The target is a 2Fe-2S ferredoxin-type domain-containing protein from Azospirillaceae: MPPILAKDRDGTAHTLAAADGDSLMVALRNAGLSVEGTCGGNMSCGTCHIYVQNAAPGQLPPVSADEAALLADLPDVTADSRLSCQIPVTPTLAGLSIVVAPD

The starting binder is a nanobody, numbered sequentially rather than by an antibody scheme: QVQLQESGGGLVQAGGSLRLSCAASGRTIIDFNMGWFRQAPGTEREFVAAIIPSIDLTYYADSVKGRFTISIDKAKNTVYLQMNSLKPEDTAVYYCAATFHDGRRTKSKYWGQGTQVTVSS

A model of the two together, with the target as the first chain:
């Protein structure tokens, strides 16, 4: 099973297991990437902003209204933007590539 | 500073259509993330739609996707919300919002005063 590939803001590459667990935000933070998650996944901040580079159609949960509202309110948003707190880690994420968004 | 003025609200029968306008003055809307929110009595303000004009990226709440369309007219410095197939649950005060980022750490958010939309069954 391919891992999740994660690149931090400084370009440092990390791998994460695509196994059932907490949110992607928690997994990234536990691996030492620069994801603060100050709101604990309550969608009141945006410090868990990432870019998802290679998601297949339907691979990720749909963007909820709350996630969309917060994304629309952030700097440096692109079509690849997601909030990592909104993505549970499951085996379906195997091989996903992400980049932590600028601070 | 930017000032936002909503218009186009009113009373409409279910299944009908309305177009809301949000005229901006003071600053060009292309520099902002623009959005529509709504609030029914006794509820929290909820997200409806947003547009990031510089990259032509739009977001919609699931409840309005396929029925509502956000757009801009740069020459008139105006954001629109085209609302089709209206339902009684769309009844709310609709607010226009503009978010400006000056660099990565400075954010300013501006709100209009709202326009009432009432959808009768």
């Amino acid at each position: 099973m391919p891992p999740i590939l994660a690149k931090d803001r400084d370009g440092t590459a990390h791998t994460l297991a695509a196994a059932d667990g907490d949110s992607l935000m928690v997994a990234l933070r536990n691996a030492g990437l620069s994801v603060e998650g100050t709101c604990g996944g309550n969608m009141s901040c945006g410090t868990c902003h990432i870019y998802v580079q290679n998601a297949a159609p339907g691979q990720l949960p749909p963007v909820s209204a709350d996630e969309a509202a917060l994304l629309a309110d952030l700097p440096d948003v692109t079509a690849d933007s997601r909030l990592s707190c909104q993505i549970p880690v499951t085996p379906t994420l195997a091989g996903l590539s992400i980049v932590v968004a600028p601070d | 500073q930017v000032q936002l003025q909503e218009s186009g609200g009113g009373l409409v029968q279910a299944g009908g259509s309305l177009r809301l306008s949000c005229a901006a003055s003071g600053r060009t809307i292309i520099d902002f993330n623009m959005g529509w929110f709504r609030q029914a009595p006794g509820t929290e303000r909820e997200f409806v739609a947003a547009i990031i004009p510089s990259i032509d990226l739009t977001y919609y709440a699931d409840s309005v996707k396929g029925r509502f369309t956000i757009s801009i007219d740069k020459a008139k410095n105006t954001v629109y919300l085209q609302m089709n197939s209206l339902k009684p649950e769309d009844t709310a005060v609709y607010y226009c919002a503009a978010t400006f980022h000056d660099g990565r750490r400075t954010k300013s958010k501006y709100w209009g005063q709202g326009t009432q939309v009432t959808v009768s069954s």

The target site combines a helical stretch (Ala65, Ala68, Ala69 and Leu71 to Asp73) with loop residues Val63, Leu74 to Ala79, Pro102 and Asp103. All structures are computed, and every verdict on binding is a prediction from a modelled interface, not a measurement. Mutations are in the binder, and each trial is compared with the baseline, the best design so far.

## Trial 1

What do Y59N, H101E and R104Q do together? The variant is predicted to bind far more weakly, with no reliable pose. In the baseline, CDR2's Tyr59 rests on target Ala68, Leu71, Ala72 and Val77. In CDR3, His101 hydrogen-bonds to the target's Asp73 backbone, and Arg104 pairs with its Asp76. Losing a ring and adding negative charge near these acids could both hurt.

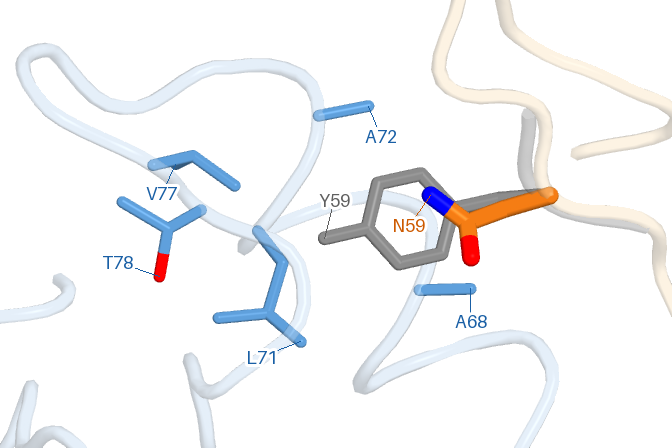
Y59N overlaid on the baseline pose near Ala68, Leu71, Ala72 and Val77, with the old side chain gray, the new orange and target residues blue. In every panel, a dashed line is a polar contact in that particular model; the text counts only contacts that most of the models share.

## Trial 2

How do L57P and Y59F fare? Predicted binding is much weaker, and the complex cannot be modelled with confidence. CDR2's Leu57 normally lies against target Thr78 and Ala79. Proline may distort this segment, while phenylalanine removes Tyr59's hydroxyl; either could matter.

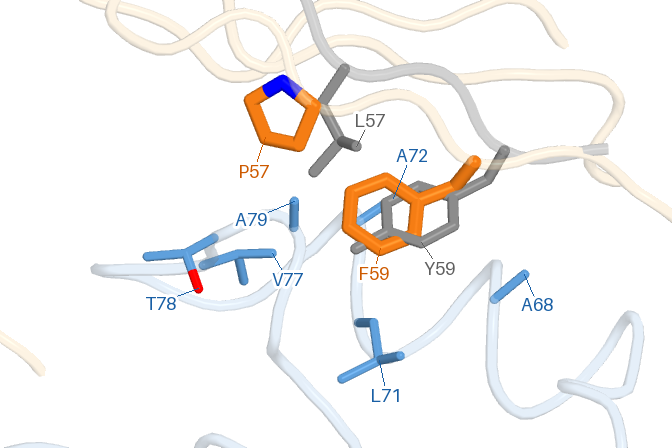
L57P and Y59F beside target Ala68, Leu71 and Val77 to Ala79.

## Trial 3

What follows from K107H and K109E in CDR3? The design is expected to bind far more weakly, without a dependable pose. Both original lysines form salt bridges with target Asp73. Histidine is mostly neutral and glutamate is negative, so attraction probably gives way to repulsion.

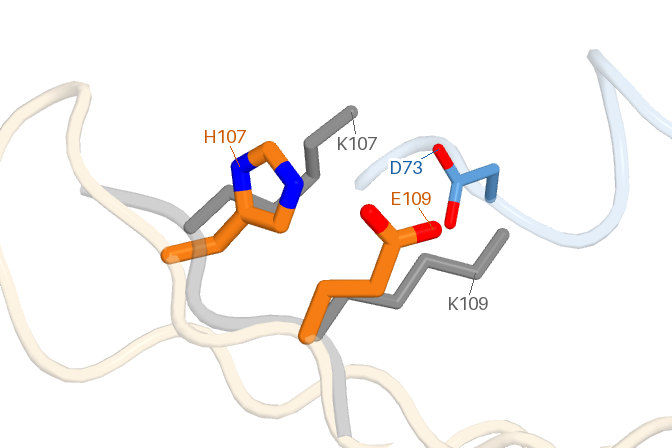
K107H and K109E overlaid on the baseline pose near target Asp73.

## Trial 4

What about P53A with T99V? This design is predicted to bind more tightly and becomes the baseline. CDR2 position 53 has no stable target contact before or after. In CDR3, Thr99's hydrogen bond to target Asp73 is lost, and Val99 only grazes Ala72 and Asp73. Binder Tyr59 also loses contact with Ala72. These contacts do not explain the gain.

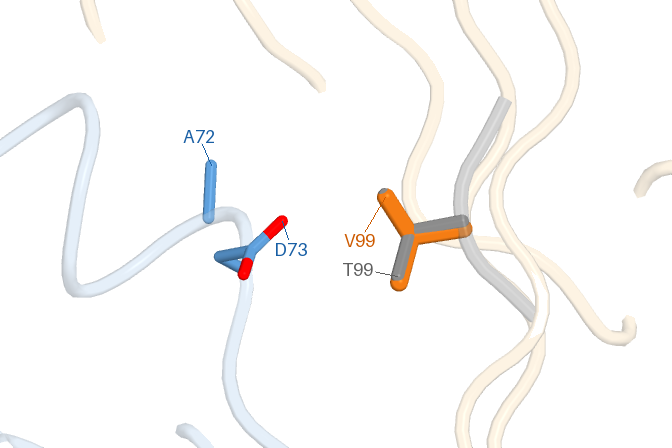
T99V beside target Ala72 and Asp73.

## Trial 5

How do D31N and I55V compare? Predicted binding is essentially unchanged, so neither is kept. CDR1 position 31 makes no lasting target contact. In CDR2, Ile55 brushes target Val77 and Thr78, and the shorter valine only Val77, while binder Tyr59 gains contact with Val63. Trimming such a marginal contact apparently costs little.

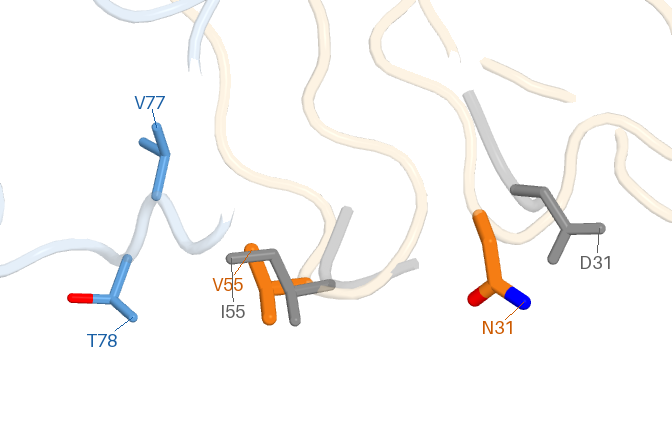
D31N and I55V, with target Val77 and Thr78.

## Trial 6

What happens with S54K and T106I? The variant is predicted to bind much more weakly, and its placement is uncertain. Neither Ser54 in CDR2 nor Thr106 in CDR3 consistently touches the target in the baseline, so contacts offer no explanation.

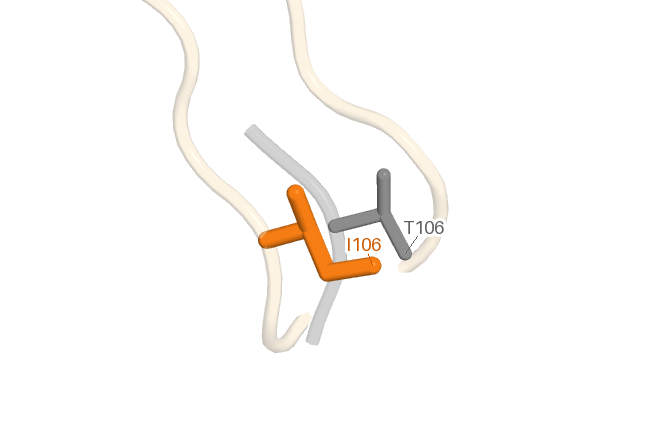
T106I, with no target residue close enough to draw.

## Trial 7

Where do I55V, L57F and H101D lead? They give far weaker predicted binding and no trustworthy pose. Having been tolerated in trial 5, I55V is the least likely cause. Phe57 may crowd target Thr78 and Ala79, while Asp101 replaces a ring lying on target Leu74 and Pro75 with an acid near Asp73.

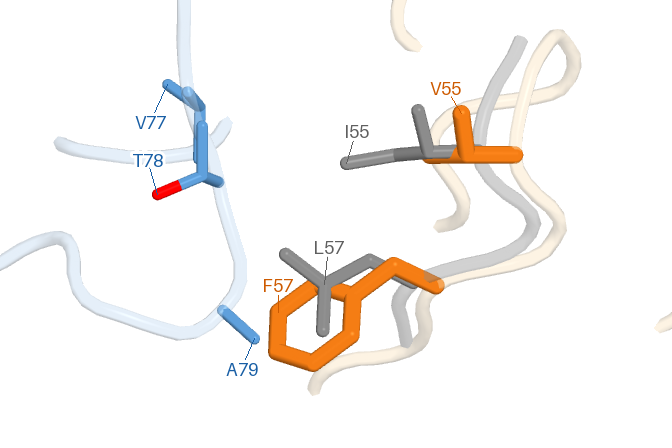
I55V and L57F overlaid on the baseline pose near target Val77, Thr78 and Ala79.

## Trial 8

What comes of D31N, S54K and S108H? Together they are predicted to bind more tightly, and all three enter the baseline. None of these positions, including CDR3's 108, steadily contacts the target before or after. Elsewhere, binder Arg105 gains a salt bridge to target Asp76 and a hydrogen bond to the Asp103 backbone, while Arg104 stops packing against Asp103 and Lys107 against Asp73. A shifted CDR3 or a more positive binder may suit this acidic site, but no single mutation can be credited.

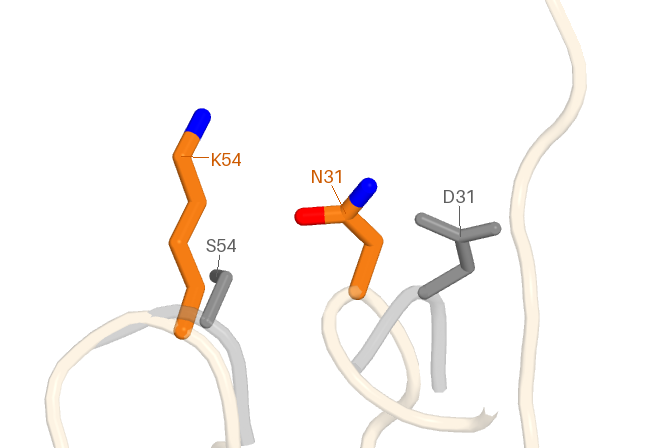
D31N and S54K, with no target residue near enough to show.

## Trial 9

How does the binder respond to Y59E and K107Y? It is expected to bind far more weakly, with no convincing pose. Glutamate puts a charge where Tyr59 covers the target's nonpolar Val63, Ala68 and Leu71, and tyrosine cannot replace Lys107's salt bridge to Asp73.

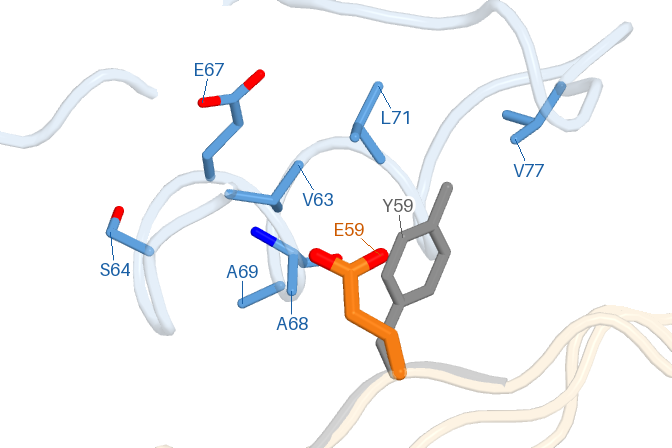
Y59E overlaid on the baseline pose near target Val63, Ala68, Leu71 and Val77.

## Trial 10

And L57F paired with K107V? Much weaker binding is predicted, and the model finds no reliable arrangement. Valine removes the charge that pairs with target Asp73, while a rigid ring may fit Thr78 and Ala79 less well than leucine.

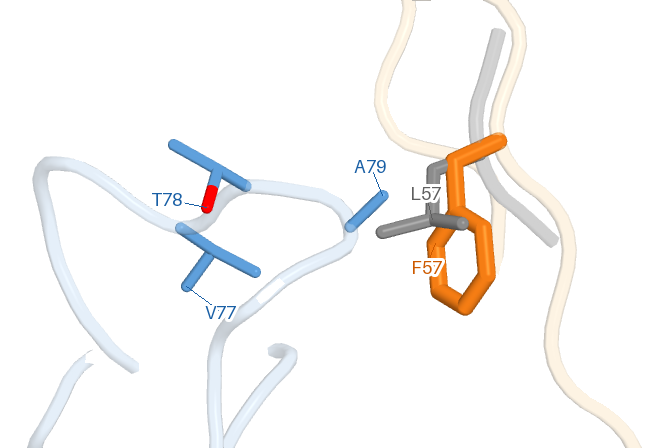
L57F overlaid on the baseline pose near target Val77, Thr78 and Ala79.

## Trial 11

What is the effect of Y59R and R105Y? The variant is predicted to bind far more weakly and lacks a credible pose. Exchanging ring and charge plausibly mismatches both places: Tyr59 faces the target's nonpolar patch, whereas Arg105 pairs with its Asp76.

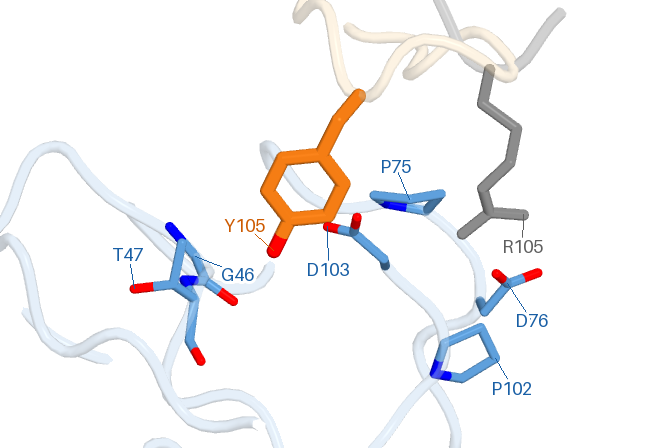
R105Y overlaid on the baseline pose near target Pro75, Asp76, Pro102 and Asp103.

## Trial 12

What do N33Q and I55D change? This design is predicted to bind more weakly. In CDR1, Gln33 keeps Asn33's hydrogen bonds to the target's Ala72 and Leu74 backbone but no longer packs against Ala72. Ile55 rests on Thr78 in this baseline, whereas aspartate only skims Val77 and Thr78. Binder Ile52 loses its packing on Val77 and Val99 on Asp73, though Lys107 regains its own on Asp73. A looser overall fit may explain the decline.

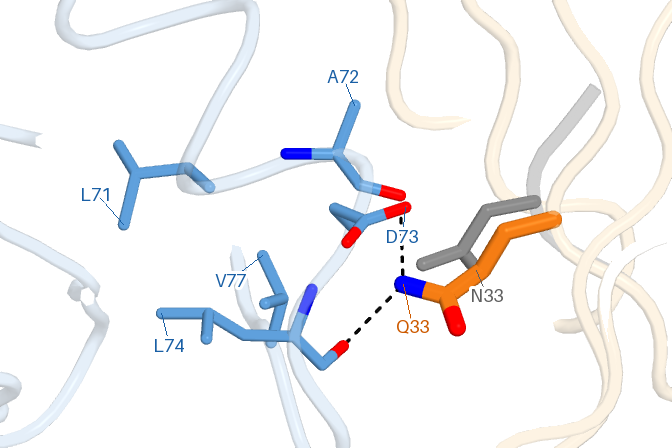
N33Q beside target Leu71 to Leu74 and Val77.

## Trial 13

How about I55M with H101F? Tighter binding is predicted, and the pair joins the baseline. Met55 keeps the contact with target Thr78. Phe101 gives up histidine's hydrogen bond to the Asp73 backbone but packs against Asp73 as well as Leu74 and Pro75. A nonpolar ring may suit this surface better, although methionine could also contribute.

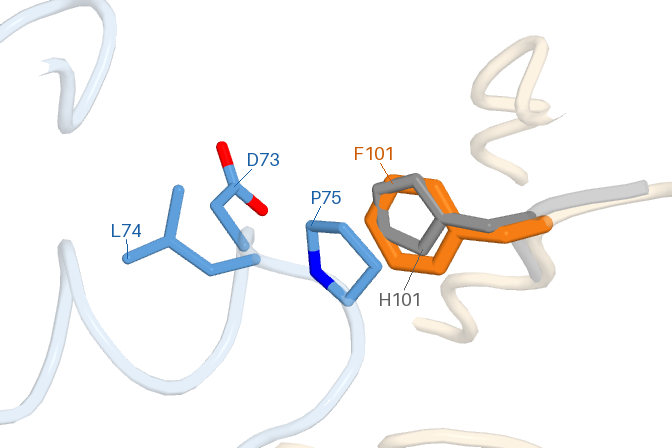
H101F beside target Asp73, Leu74 and Pro75.

## Trial 14

What results from Y59W and V99Y? The design is expected to bind much more weakly, with its pose unresolved. Tyr59 already fits against target Val63, Ala68, Leu71 and Val77, and Val99 sits near Ala72 and Asp73. The larger side chains may not have room.

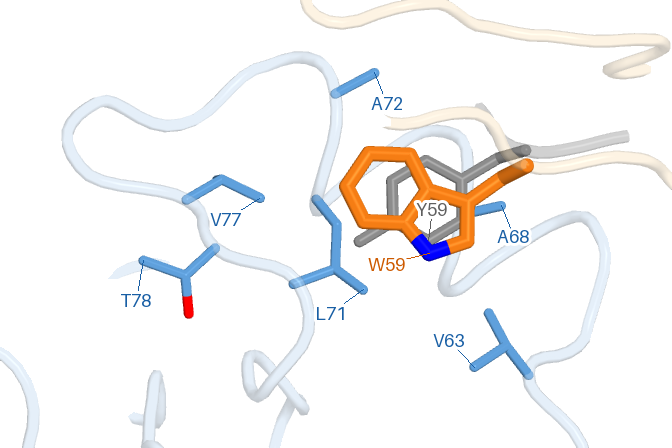
Y59W among target Val63, Ala68, Leu71 and Val77.

## Trial 15

How do A50Y, M55T and Y59W perform? Predicted binding is far weaker, and no pose is dependable. CDR2's small Ala50 lightly touches target Ala72, so tyrosine there may crowd the helix, as may Trp59. Threonine also shortens the side chain that reaches Thr78.

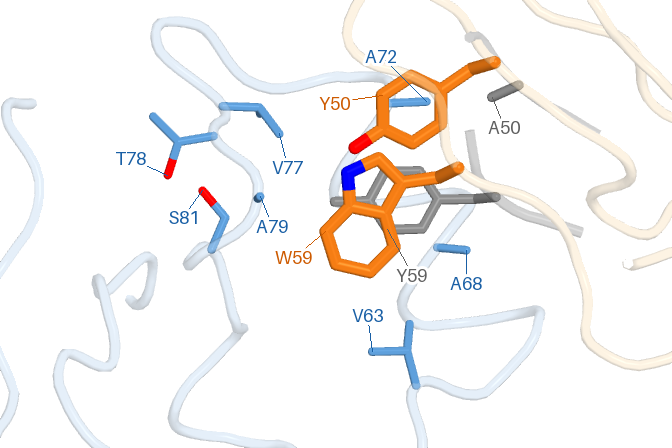
A50Y and Y59W near target Val63, Ala68, Ala72 and Val77.

## Trial 16

What happens with L57A and Y59A? The binder is predicted to bind much more weakly and cannot be placed reliably. Alanines probably leave gaps where Leu57 meets target Thr78 and Ala79 and where Tyr59 covers the nonpolar patch.

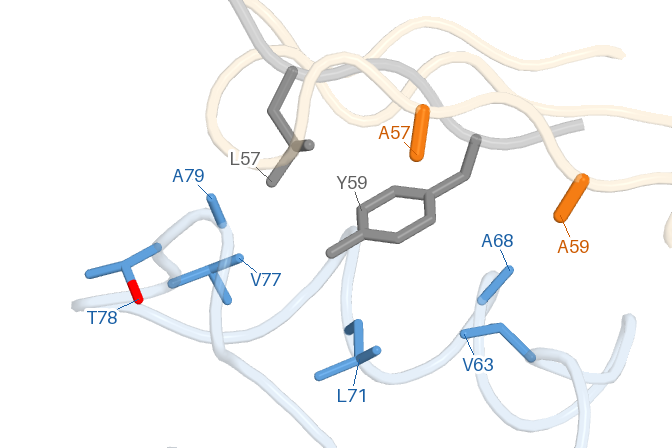
L57A and Y59A near target Val63, Ala68, Leu71 and Val77 to Ala79.

## Trial 17

What do M55L, Y59F and F101W yield? The variant is predicted to bind far more weakly. Leu55 only brushes target Val77 and Thr78, where methionine packs on Thr78. Phe59 keeps Ala68, Leu71 and Val77 but loses Val63, and Trp101 keeps Leu74 and Pro75 but loses Asp73. These small losses may add up.

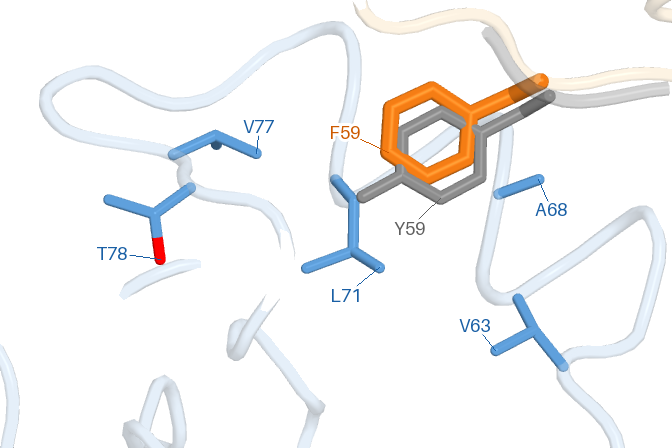
Y59F beside target Val63, Ala68, Leu71 and Val77.

## The overall design and its target

The best design comes from trial 13 and carries D31N, P53A, S54K, I55M, T99V, H101F and S108H. It has a confidently modelled interface and is predicted to bind far more tightly than the start: QVQLQESGGGLVQAGGSLRLSCAASGRTIINFNMGWFRQAPGTEREFVAAIIAKMDLTYYADSVKGRFTISIDKAKNTVYLQMNSLKPEDTAVYYCAAVFFDGRRTKHKYWGQGTQVTVSS

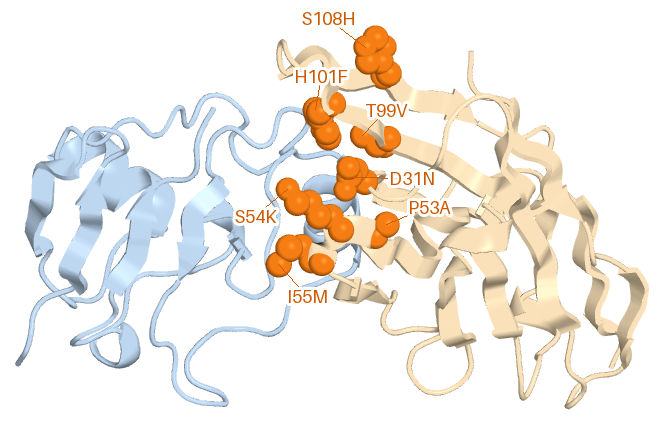
The final complex, with the target pale blue, the binder pale orange and side chains that differ from the start as orange spheres.

The predictions favor nonpolar packing along the target's helix and adjoining loop. The binder's framework Phe47 covers Ala65, Ala68 and Ala69, while Tyr59 covers Val63, Ala68, Leu71 and Val77. Aliphatic Ile52, Met55 and Leu57 line Val77 to Ala79, Phe101 lies over Asp73 to Pro75, and polar Asn33 hydrogen-bonds to the Ala72 and Leu74 backbone. They also favor positive charge facing the target's acids: Lys107 and Lys109 at Asp73, and Arg105 at Asp76.

The modelled results argue against removing those charges, introducing acids at the interface, adding large rings at binder positions 50 or 99, and replacing Leu57 or Tyr59. Every trial combines mutations, so these preferences are inferences from the overall pattern.